# Fitting a nanobody to ribonuclease VapC

How does a binder cover a greasy patch without stranding the polar groups around it? This largely helical site on the ribonuclease VapC from Hyphomicrobiales mixes aromatic and aliphatic side chains with charges and exposed backbone. Burying the first group is usually favorable, while burying the others is costly unless they find partners.

Target sequence: MSELVVDASVATCWFVREAATEKANGLIAATANLVAPSLMLAELANTLWKKTRRGEIRADLAEAGLREIRRFVPLIVELPDLIPPALALAQELGHPVYDCVYLALARRRGAPFVTLDRVLTARLAGTRYASDTVLLDDWKGH

Starting nanobody, 113 residues: DVQLQASGGGSVQAGGSLRLSCVASQNLSSFIALGWYRQVPGSQRERVALIVFGNTEVAGSVEGRFTISRDNAKNSIYLQMNNLKPEDSAVYYCRARYYGGYWGQGTQVTVSS

Predicted structure:
Amino acid sequence: MSELVVDASVATCWFVREAATEKANGLIAATANLVAPSLMLAELANTLWKKTRRGEIRADLAEAGLREIRRFVPLIVELPDLIPPALALAQELGHPVYDCVYLALARRRGAPFVTLDRVLTARLAGTRYASDTVLLDDWKGH
Amino acid sequence: DVQLQASGGGSVQAGGSLRLSCVASQNLSSFIALGWYRQVPGSQRERVALIVFGNTEVAGSVEGRFTISRDNAKNSIYLQMNNLKPEDSAVYYCRARYYGGYWGQGTQVTVSS
Repeated sequence: MSELVVDASVATCWFVREAATEKANGLIAATANLVAPSLMLAELANTLWKKTRRGEIRADLAEAGLREIRRFVPLIVELPDLIPPALALAQELGHPVYDCVYLALARRRGAPFVTLDRVLTARLAGTRYASDTVLLDDWKGH
Repeated sequence: DVQLQASGGGSVQAGGSLRLSCVASQNLSSFIALGWYRQVPGSQRERVALIVFGNTEVAGSVEGRFTISRDNAKNSIYLQMNNLKPEDSAVYYCRARYYGGYWGQGTQVTVSS
């Protein structure tokens, strides 16, 4: 059973219609199991709160999305053990630790990090980490 | 164990309509994704329609012709197929995702020109 790491930007697409919603739904339809660090829950909550303030989603639907996220992403990995490798990656790559938490998880699990983050993906191109991420737009499904 | 029973297939002339049904053995609210797929012999199954959370979508090849819906009271998922074409001929499968993915038995749709 294959695994994919996802972040809050991808997860938001399931609860708020975004340009990438159809591709994000493809991840749910696929057979792969979705994984995220516990950090993703906090980031998702913050994103949904901001969108509620802007009227992009009702507060009750934002709350429902947060209750349902663990059914979409059944494997949540605790953050403390990811921090040391994330810091090492951040120092090597010159990139913020928060994003490197996802990369550290992807490497630990042998699972690609599927993301909307073009800056991170471009940063990893040409490094030994290039295969550890894939843009959602480029993910082929299976 | 989740069981899915698909029905409603059959033969129809091009331009006609069919409605496929799929009855689940569990409450539909327990699934995170519900969908219809189709397969032509020698090919991979292709996704035709999907429901995730509150969003529905259909494949580009059937947009405007096919509609997916659900009836929670009957634990049923439907695929309304209008303006059918010979290239829509396939075995159609329903699928529900709840931890693992569950497939129904296929139902044959044959569209004659």

Numbering runs sequentially along each chain, not by an antibody scheme. CDR1, CDR2 and CDR3 are the nanobody's binding loops, and every mutation is in the nanobody. All structures and effects on binding are computed estimates, untested by experiment. The starting sequence is the current lead until another design displaces it.

## Design 1: p.Val52Met + p.Phe53Ile

In CDR2, Val52 rests against the target's Asn25 and Phe72, and Phe53 against its Phe15, Gly65 and Phe72. After these mutations, the binder is predicted to hold the target more loosely than the current lead does. No reliable pose emerges, but losing an aromatic ring beside the target's phenylalanines is a plausible cost, as is crowding by the longer methionine.

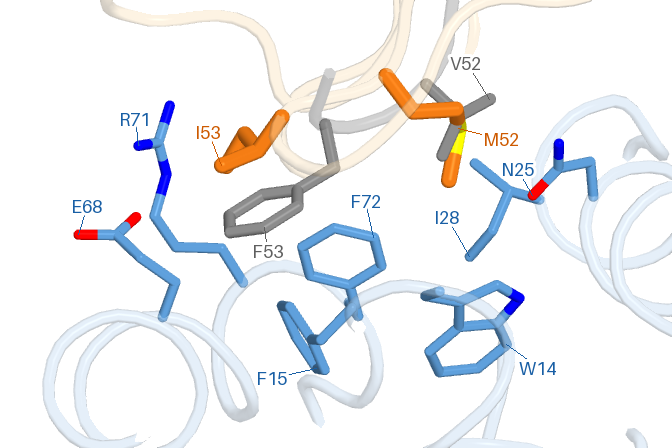
The p.Val52Met + p.Phe53Ile site near the target's Phe15, Asn25 and Phe72, with old side chains gray, new ones orange and target residues blue. Here and below, any dashes link polar atoms that lie close in one sampled model; the text follows the consensus of the predictions, so the two can differ.

## Design 2: p.Phe53His + p.Asn55Arg

Phe53 changes alongside Asn55, which only grazes the target's Cys13, Trp14 and Arg17. This design's predicted binding is weaker than the current lead's. Its placement is uncertain. Histidine may be too small and polar for the hydrophobic patch, and Arg55 could repel the target's Arg17.

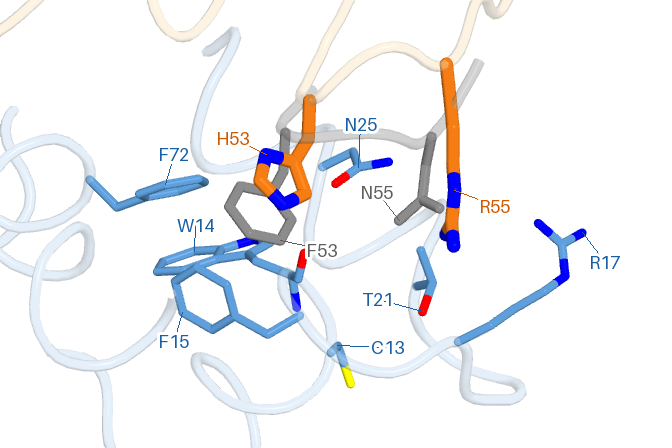
The p.Phe53His + p.Asn55Arg site with the target's Trp14, Phe15 and Arg17.

## Design 3: p.Phe53Pro + p.Glu57Phe

Here Phe53 is replaced together with CDR2's Glu57, which hydrogen-bonds to the target's Asn25 and lies against the like-charged Glu22. Modeled binding trails that of the current lead. Without a trustworthy pose, the reasons are inferred: proline removes the aromatic ring and constrains the loop, while Phe57 cannot supply a side-chain hydrogen bond.

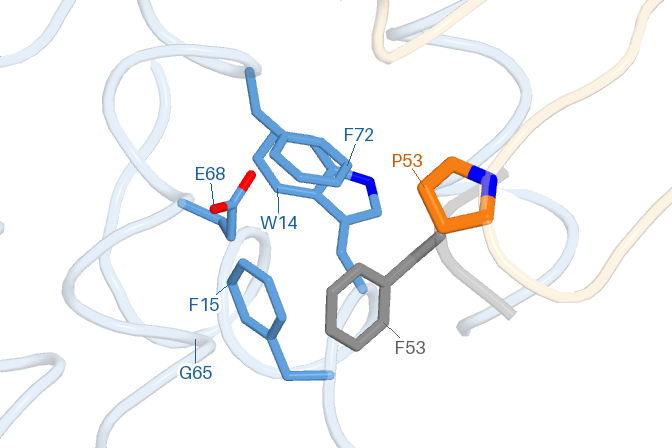
The p.Phe53Pro site with the target's Phe15, Gly65 and Phe72.

## Design 4: p.Phe31Lys + p.Arg97Lys

Phe31 in CDR1 brushes the target's Arg71. Arg97 in CDR3 contacts the target's Ile28 and hydrogen-bonds to the backbone of Ile28, Ala30 and Ala32. With both changed, the expected hold is looser than the current lead's. The geometry is unresolved. Lys31 might repel the target's Arg71 or deprive CDR1 of a supporting ring, but this pair cannot separate the two lysines' effects.

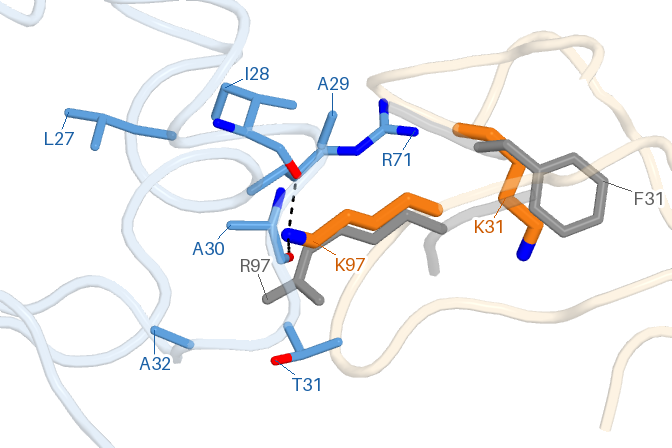
The p.Phe31Lys + p.Arg97Lys site with the target's Ile28, Ala30, Ala32 and Arg71.

## Design 5: p.Ser29Glu + p.Phe53Ile

Ser29 in CDR1 hydrogen-bonds through its backbone to the target's Arg71, while Phe53 covers the aromatic patch. Binding is computed to be weaker than the current lead's, and the model settles on no dependable arrangement. Ile53 has now fared poorly with two different partners, which casts suspicion on it without clearing Glu29.

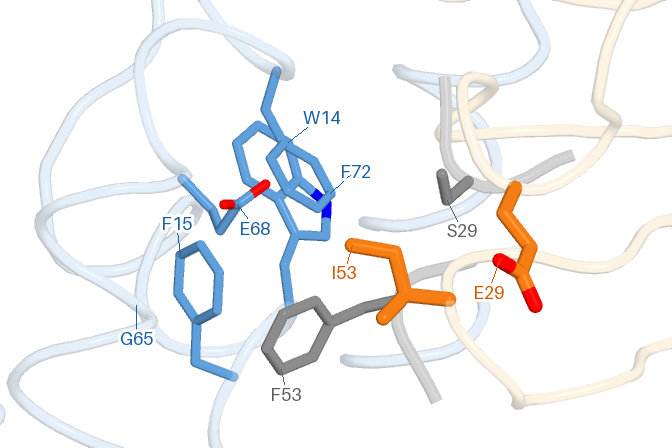
The p.Ser29Glu + p.Phe53Ile design near the target's Phe15, Gly65 and Phe72.

## Design 6: p.Leu50Arg + p.Phe53Val

Leu50 in CDR2 leans on the target's Asn25 and Ala29, and Phe53 on its phenylalanines. Predicted binding falls short of the current lead's. The pose is again doubtful. Valine probably covers too little of the patch, and arginine may bring charge into a spot better suited to hydrocarbon.

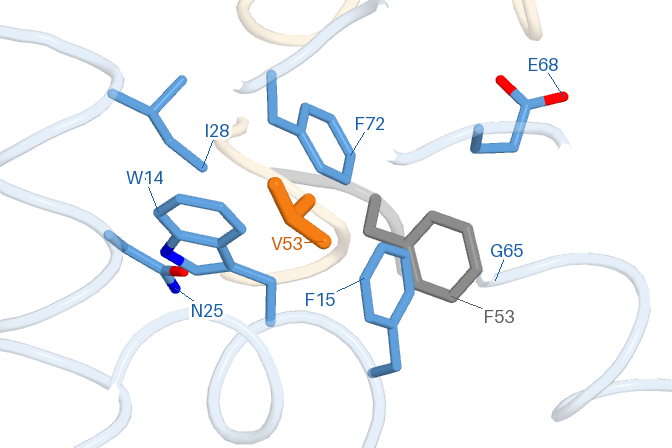
The p.Phe53Val site with the target's Phe15, Gly65 and Phe72.

## Design 7: p.Phe53Trp + p.Asn55Thr

These mutations replace Phe53, on the aromatic patch, and Asn55, at the fringe by the target's Trp14. The binder is predicted to hold on about as tightly as the current lead, which stays in place. The new contacts cannot be assigned with confidence. Still, the tie suggests that a large hydrophobic ring matters at position 53, though Thr55 could mask a cost.

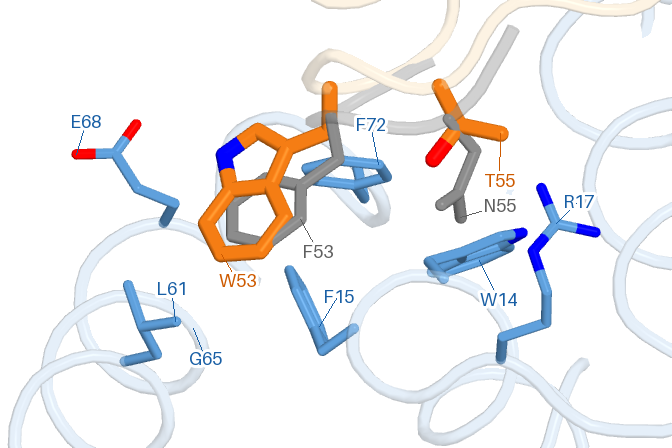
The p.Phe53Trp + p.Asn55Thr site with the target's Trp14, Phe15, Arg17 and Phe72.

## Design 8: p.Arg95Val + p.Arg97Leu

Both CDR3 arginines hydrogen-bond to target backbone, Arg95 at Ala29 and Arg97 at Ile28, Ala30 and Ala32. The design's modeled binding is weaker than the current lead's. No credible pose results, but valine and leucine side chains cannot donate hydrogen bonds, so the target's carbonyls probably lose their partners.

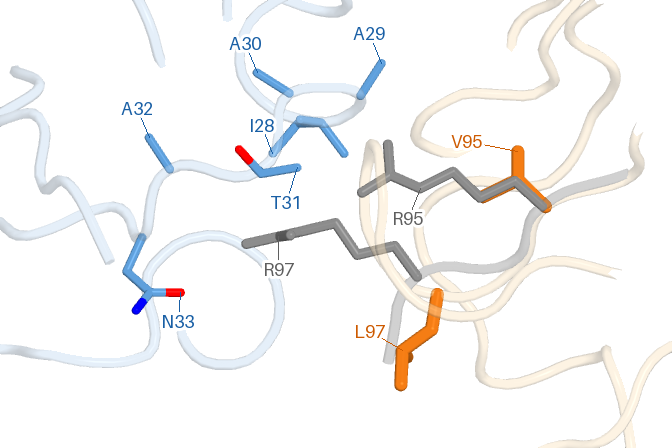
The p.Arg95Val + p.Arg97Leu design laid onto the earlier pose, beside the target's Ile28, Ala29, Ala30 and Ala32.

## Design 9: p.Ser30Arg + p.Glu57Gln

Ser30 makes a backbone hydrogen bond to the target's Arg71, and Glu57 bonds to its Asn25 while facing the negative Glu22. Predicted binding far surpasses that of the current lead, and this design takes over.

Arg30 keeps the same backbone bond. Gln57 retains the bond to the target's Asn25 and adds one to the backbone of Glu22. Swapping a carboxylate for a similarly shaped amide likely relieves repulsion while providing a donor, although Arg30 may share the credit.

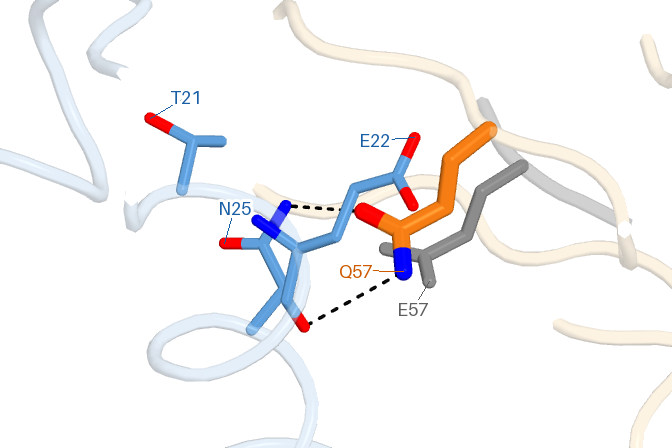
The p.Glu57Gln site with the target's Thr21, Glu22 and Asn25.

## Design 10: p.Ala33Leu + p.Tyr98Asp

Ala33 in CDR1 scarcely reaches the target's Ile28, and Tyr98 in CDR3 skims its Arg71. After these mutations, the binder is expected to hold on more tightly than the current lead, so both are carried forward.

Leu33 nestles against the target's Ile28 and Ala29, while Asp98 has no persistent partner. Filling a hydrophobic gap is the likelier benefit, even though the binder's Leu50 eases away from the target's Asn25 and Ala29, and Val52 from Ile28.

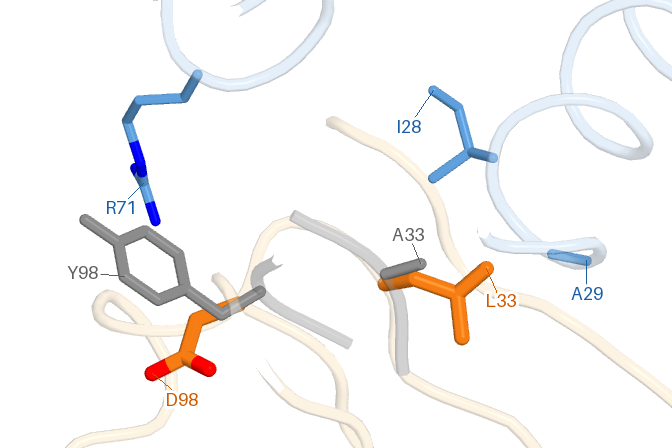
The p.Ala33Leu + p.Tyr98Asp site with the target's Ile28, Ala29 and Arg71.

## Design 11: p.Phe31Tyr + p.Leu33Ile

Phe31 lightly touches the target's Arg71, and Leu33 sits against its Ile28 and Ala29. Computed binding is much weaker than the current lead's, with no reliable pose. Both mutations look conservative, but isoleucine branches closer to the backbone than leucine and may fit the gap poorly. The added hydroxyl on Tyr31 could also contribute.

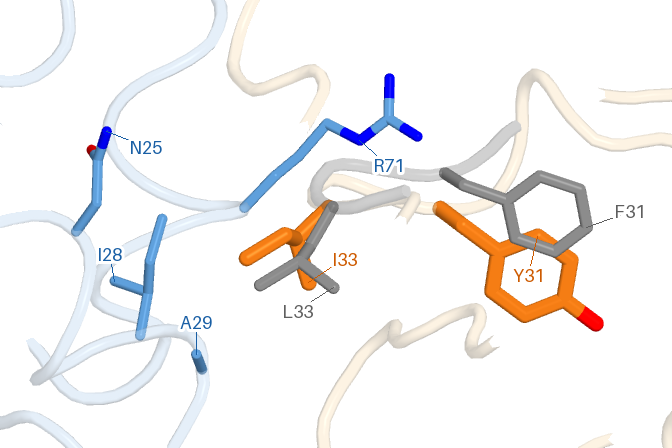
The p.Phe31Tyr + p.Leu33Ile site with the target's Ile28, Ala29 and Arg71.

## Design 12: p.Ser29Phe + p.Leu50Phe

In the current lead, Ser29 only grazes the target's Arg71, and Leu50 its Asn25 and Ala29. This design's predicted binding trails the lead's.

Phe29 finds no lasting contact, Phe50 meets the target's Gly26 and Ala29, and the pose shifts. The binder's framework residues Tyr37 and Arg47 gain hydrogen bonds to target backbone, but Val52 leaves the target's Phe72, and Phe53 leaves Ala64 and Gly65. The added bulk may lever CDR2 away from its hydrophobic patch.

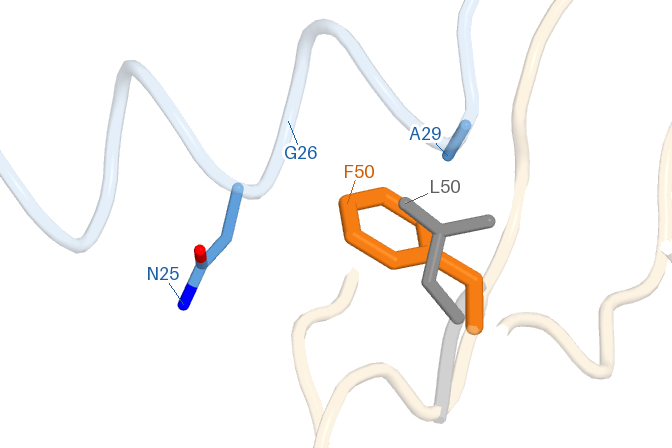
The p.Leu50Phe site with the target's Asn25, Gly26 and Ala29, the old binder laid onto the new pose.

## Design 13: p.Arg30Tyr + p.Leu33Ile

Arg30 bonds through its backbone to the target's Arg71, while Leu33 spans its Ile28 and Ala29. With these mutations, the modeled hold is far looser than the current lead's.

Tyr30 preserves the backbone bond, but Ile33 reaches only the target's Ile28. A new salt bridge from the binder's Asp98 to the target's Arg71, and closer contact between Gln57 and the target's Asn25, do not compensate. Both Ile33 designs suffer large predicted losses, implicating its shape, though losing Arg30 may matter too.

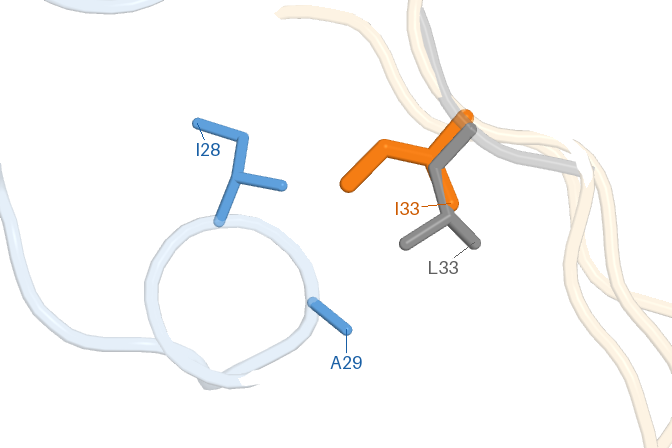
The p.Leu33Ile site with the target's Ile28 and Ala29.

## Design 14: p.Ser29Arg + p.Gln57Ile

Ser29 brushes the target's Arg71, and Gln57 lies against its Glu22 while hydrogen-bonding to Asn25. Predicted binding is much weaker than the current lead's. The pose is unreliable, but isoleucine cannot replace the amide's hydrogen bond, and Arg29 may be too bulky or too positive near the target's Arg71.

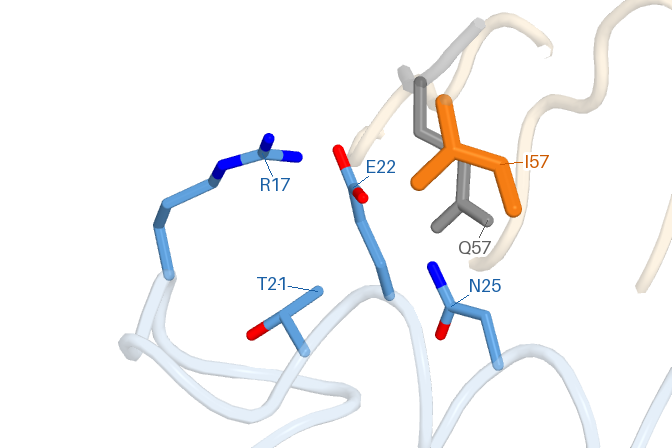
The p.Gln57Ile site with the target's Thr21, Glu22 and Asn25.

## Design 15: p.Thr56Ser + p.Arg97Lys

Thr56 in CDR2 makes a backbone hydrogen bond to the target's Arg17. Arg97, in the current lead, bonds to the backbone of the target's Ile28. Computed binding surpasses the lead's, and this design replaces it.

Ser56 keeps its backbone bond, while Lys97 reaches the target's backbone at both Ile28 and Ala30. The compact ammonium group may suit those carbonyls, although Ser56 could be responsible for the gain. Lys97 also appears in design 4, so that predicted loss may reflect Lys31 or the different surrounding sequence.

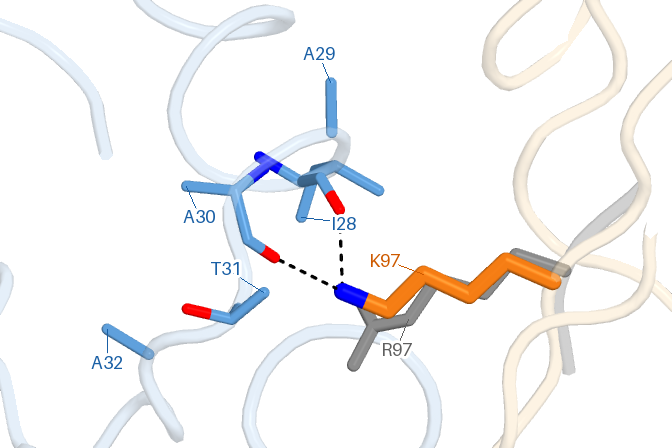
The p.Arg97Lys site with the target's Ile28, Ala29 and Ala30.

## Design 16: p.Val58Tyr + p.Gly100Asn

Neither Val58 in CDR2 nor Gly100 in CDR3 has a stable contact with the target. After these mutations, the binder is predicted to hold on more loosely than the current lead. The replacements make no stable contact either, yet the binder's Asn55 loses its hydrogen bond to the backbone of the target's Trp14. Direct contacts offer no explanation, so altered loop shape is one possibility.

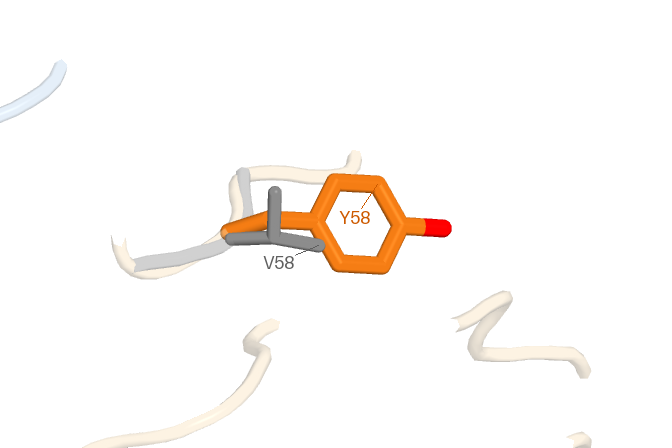
The p.Val58Tyr site, with no target residue close enough to be drawn.

## Design 17: p.Ile32Val + p.Phe53Arg

Ile32 in CDR1 fits against the target's Ile28, Arg71 and Phe72, and Phe53 against its Phe15, Ala64 and Gly65. Expected binding is far weaker than the current lead's.

The shorter Val32 no longer reaches the target's Ile28, and Arg53 lies against its Phe15 and Phe72. The binder's Tyr37 and Arg47 gain contacts, but Val52, Asn55 and Ser56 lose theirs to the target's Phe72, Trp14 and Arg17, respectively. Charge on the hydrophobic patch, together with thinner packing, probably unsettles CDR2.

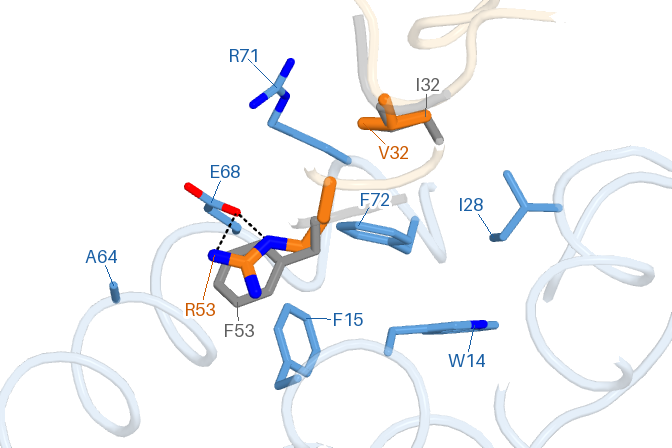
The p.Ile32Val + p.Phe53Arg site with the target's Phe15, Ile28, Arg71 and Phe72.

## The best design

Design 15 is the best overall, with a confidently modeled interface and far stronger predicted binding than the start. It carries p.Ser30Arg + p.Ala33Leu + p.Thr56Ser + p.Glu57Gln + p.Arg97Lys + p.Tyr98Asp.

Final sequence: DVQLQASGGGSVQAGGSLRLSCVASQNLSRFILLGWYRQVPGSQRERVALIVFGNSQVAGSVEGRFTISRDNAKNSIYLQMNNLKPEDSAVYYCRAKDYGGYWGQGTQVTVSS

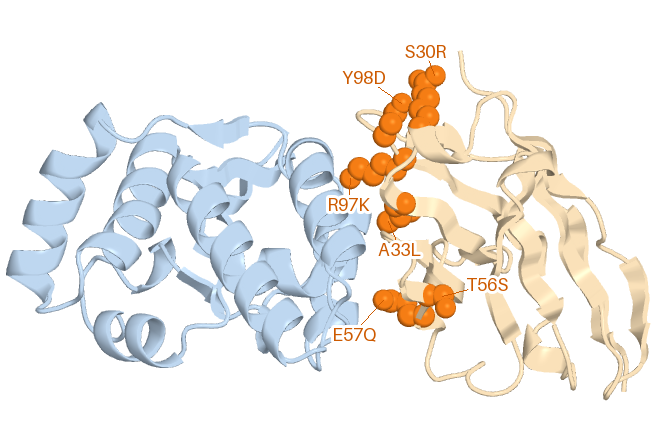
The whole final complex, with the target pale blue, the binder pale orange and side chains that differ from the start as orange spheres.

## What this target wants

The mutations come in pairs, so individual preferences remain inferences. The predictions favor a hydrophobic center, with the binder's Ile32, Leu33 and Val52 covering the target's Ile28, Ala29 and Phe72. Binder position 53 needs a large hydrophobic aromatic ring beside the target's Phe15 and Gly65.

Around that center, they favor a neutral amide at binder position 57, facing the target's Glu22 and Asn25, and positive hydrogen-bond donors at 95 and 97 for the target's backbone from Ile28 to Ala30. The binder's Ser29 and Arg30 backbones engage the target's Arg71, while Asn55 and Ser56 secure the edge at the target's Trp14 and Arg17.

On the binder, the predictions argue against aliphatic, polar or charged replacements at 53, isoleucine at 33, acidic or hydrophobic residues at 57, hydrophobic ones at 95 and 97, and extra bulk at 29 and 50. They also discourage trading CDR2's fit for new framework contacts.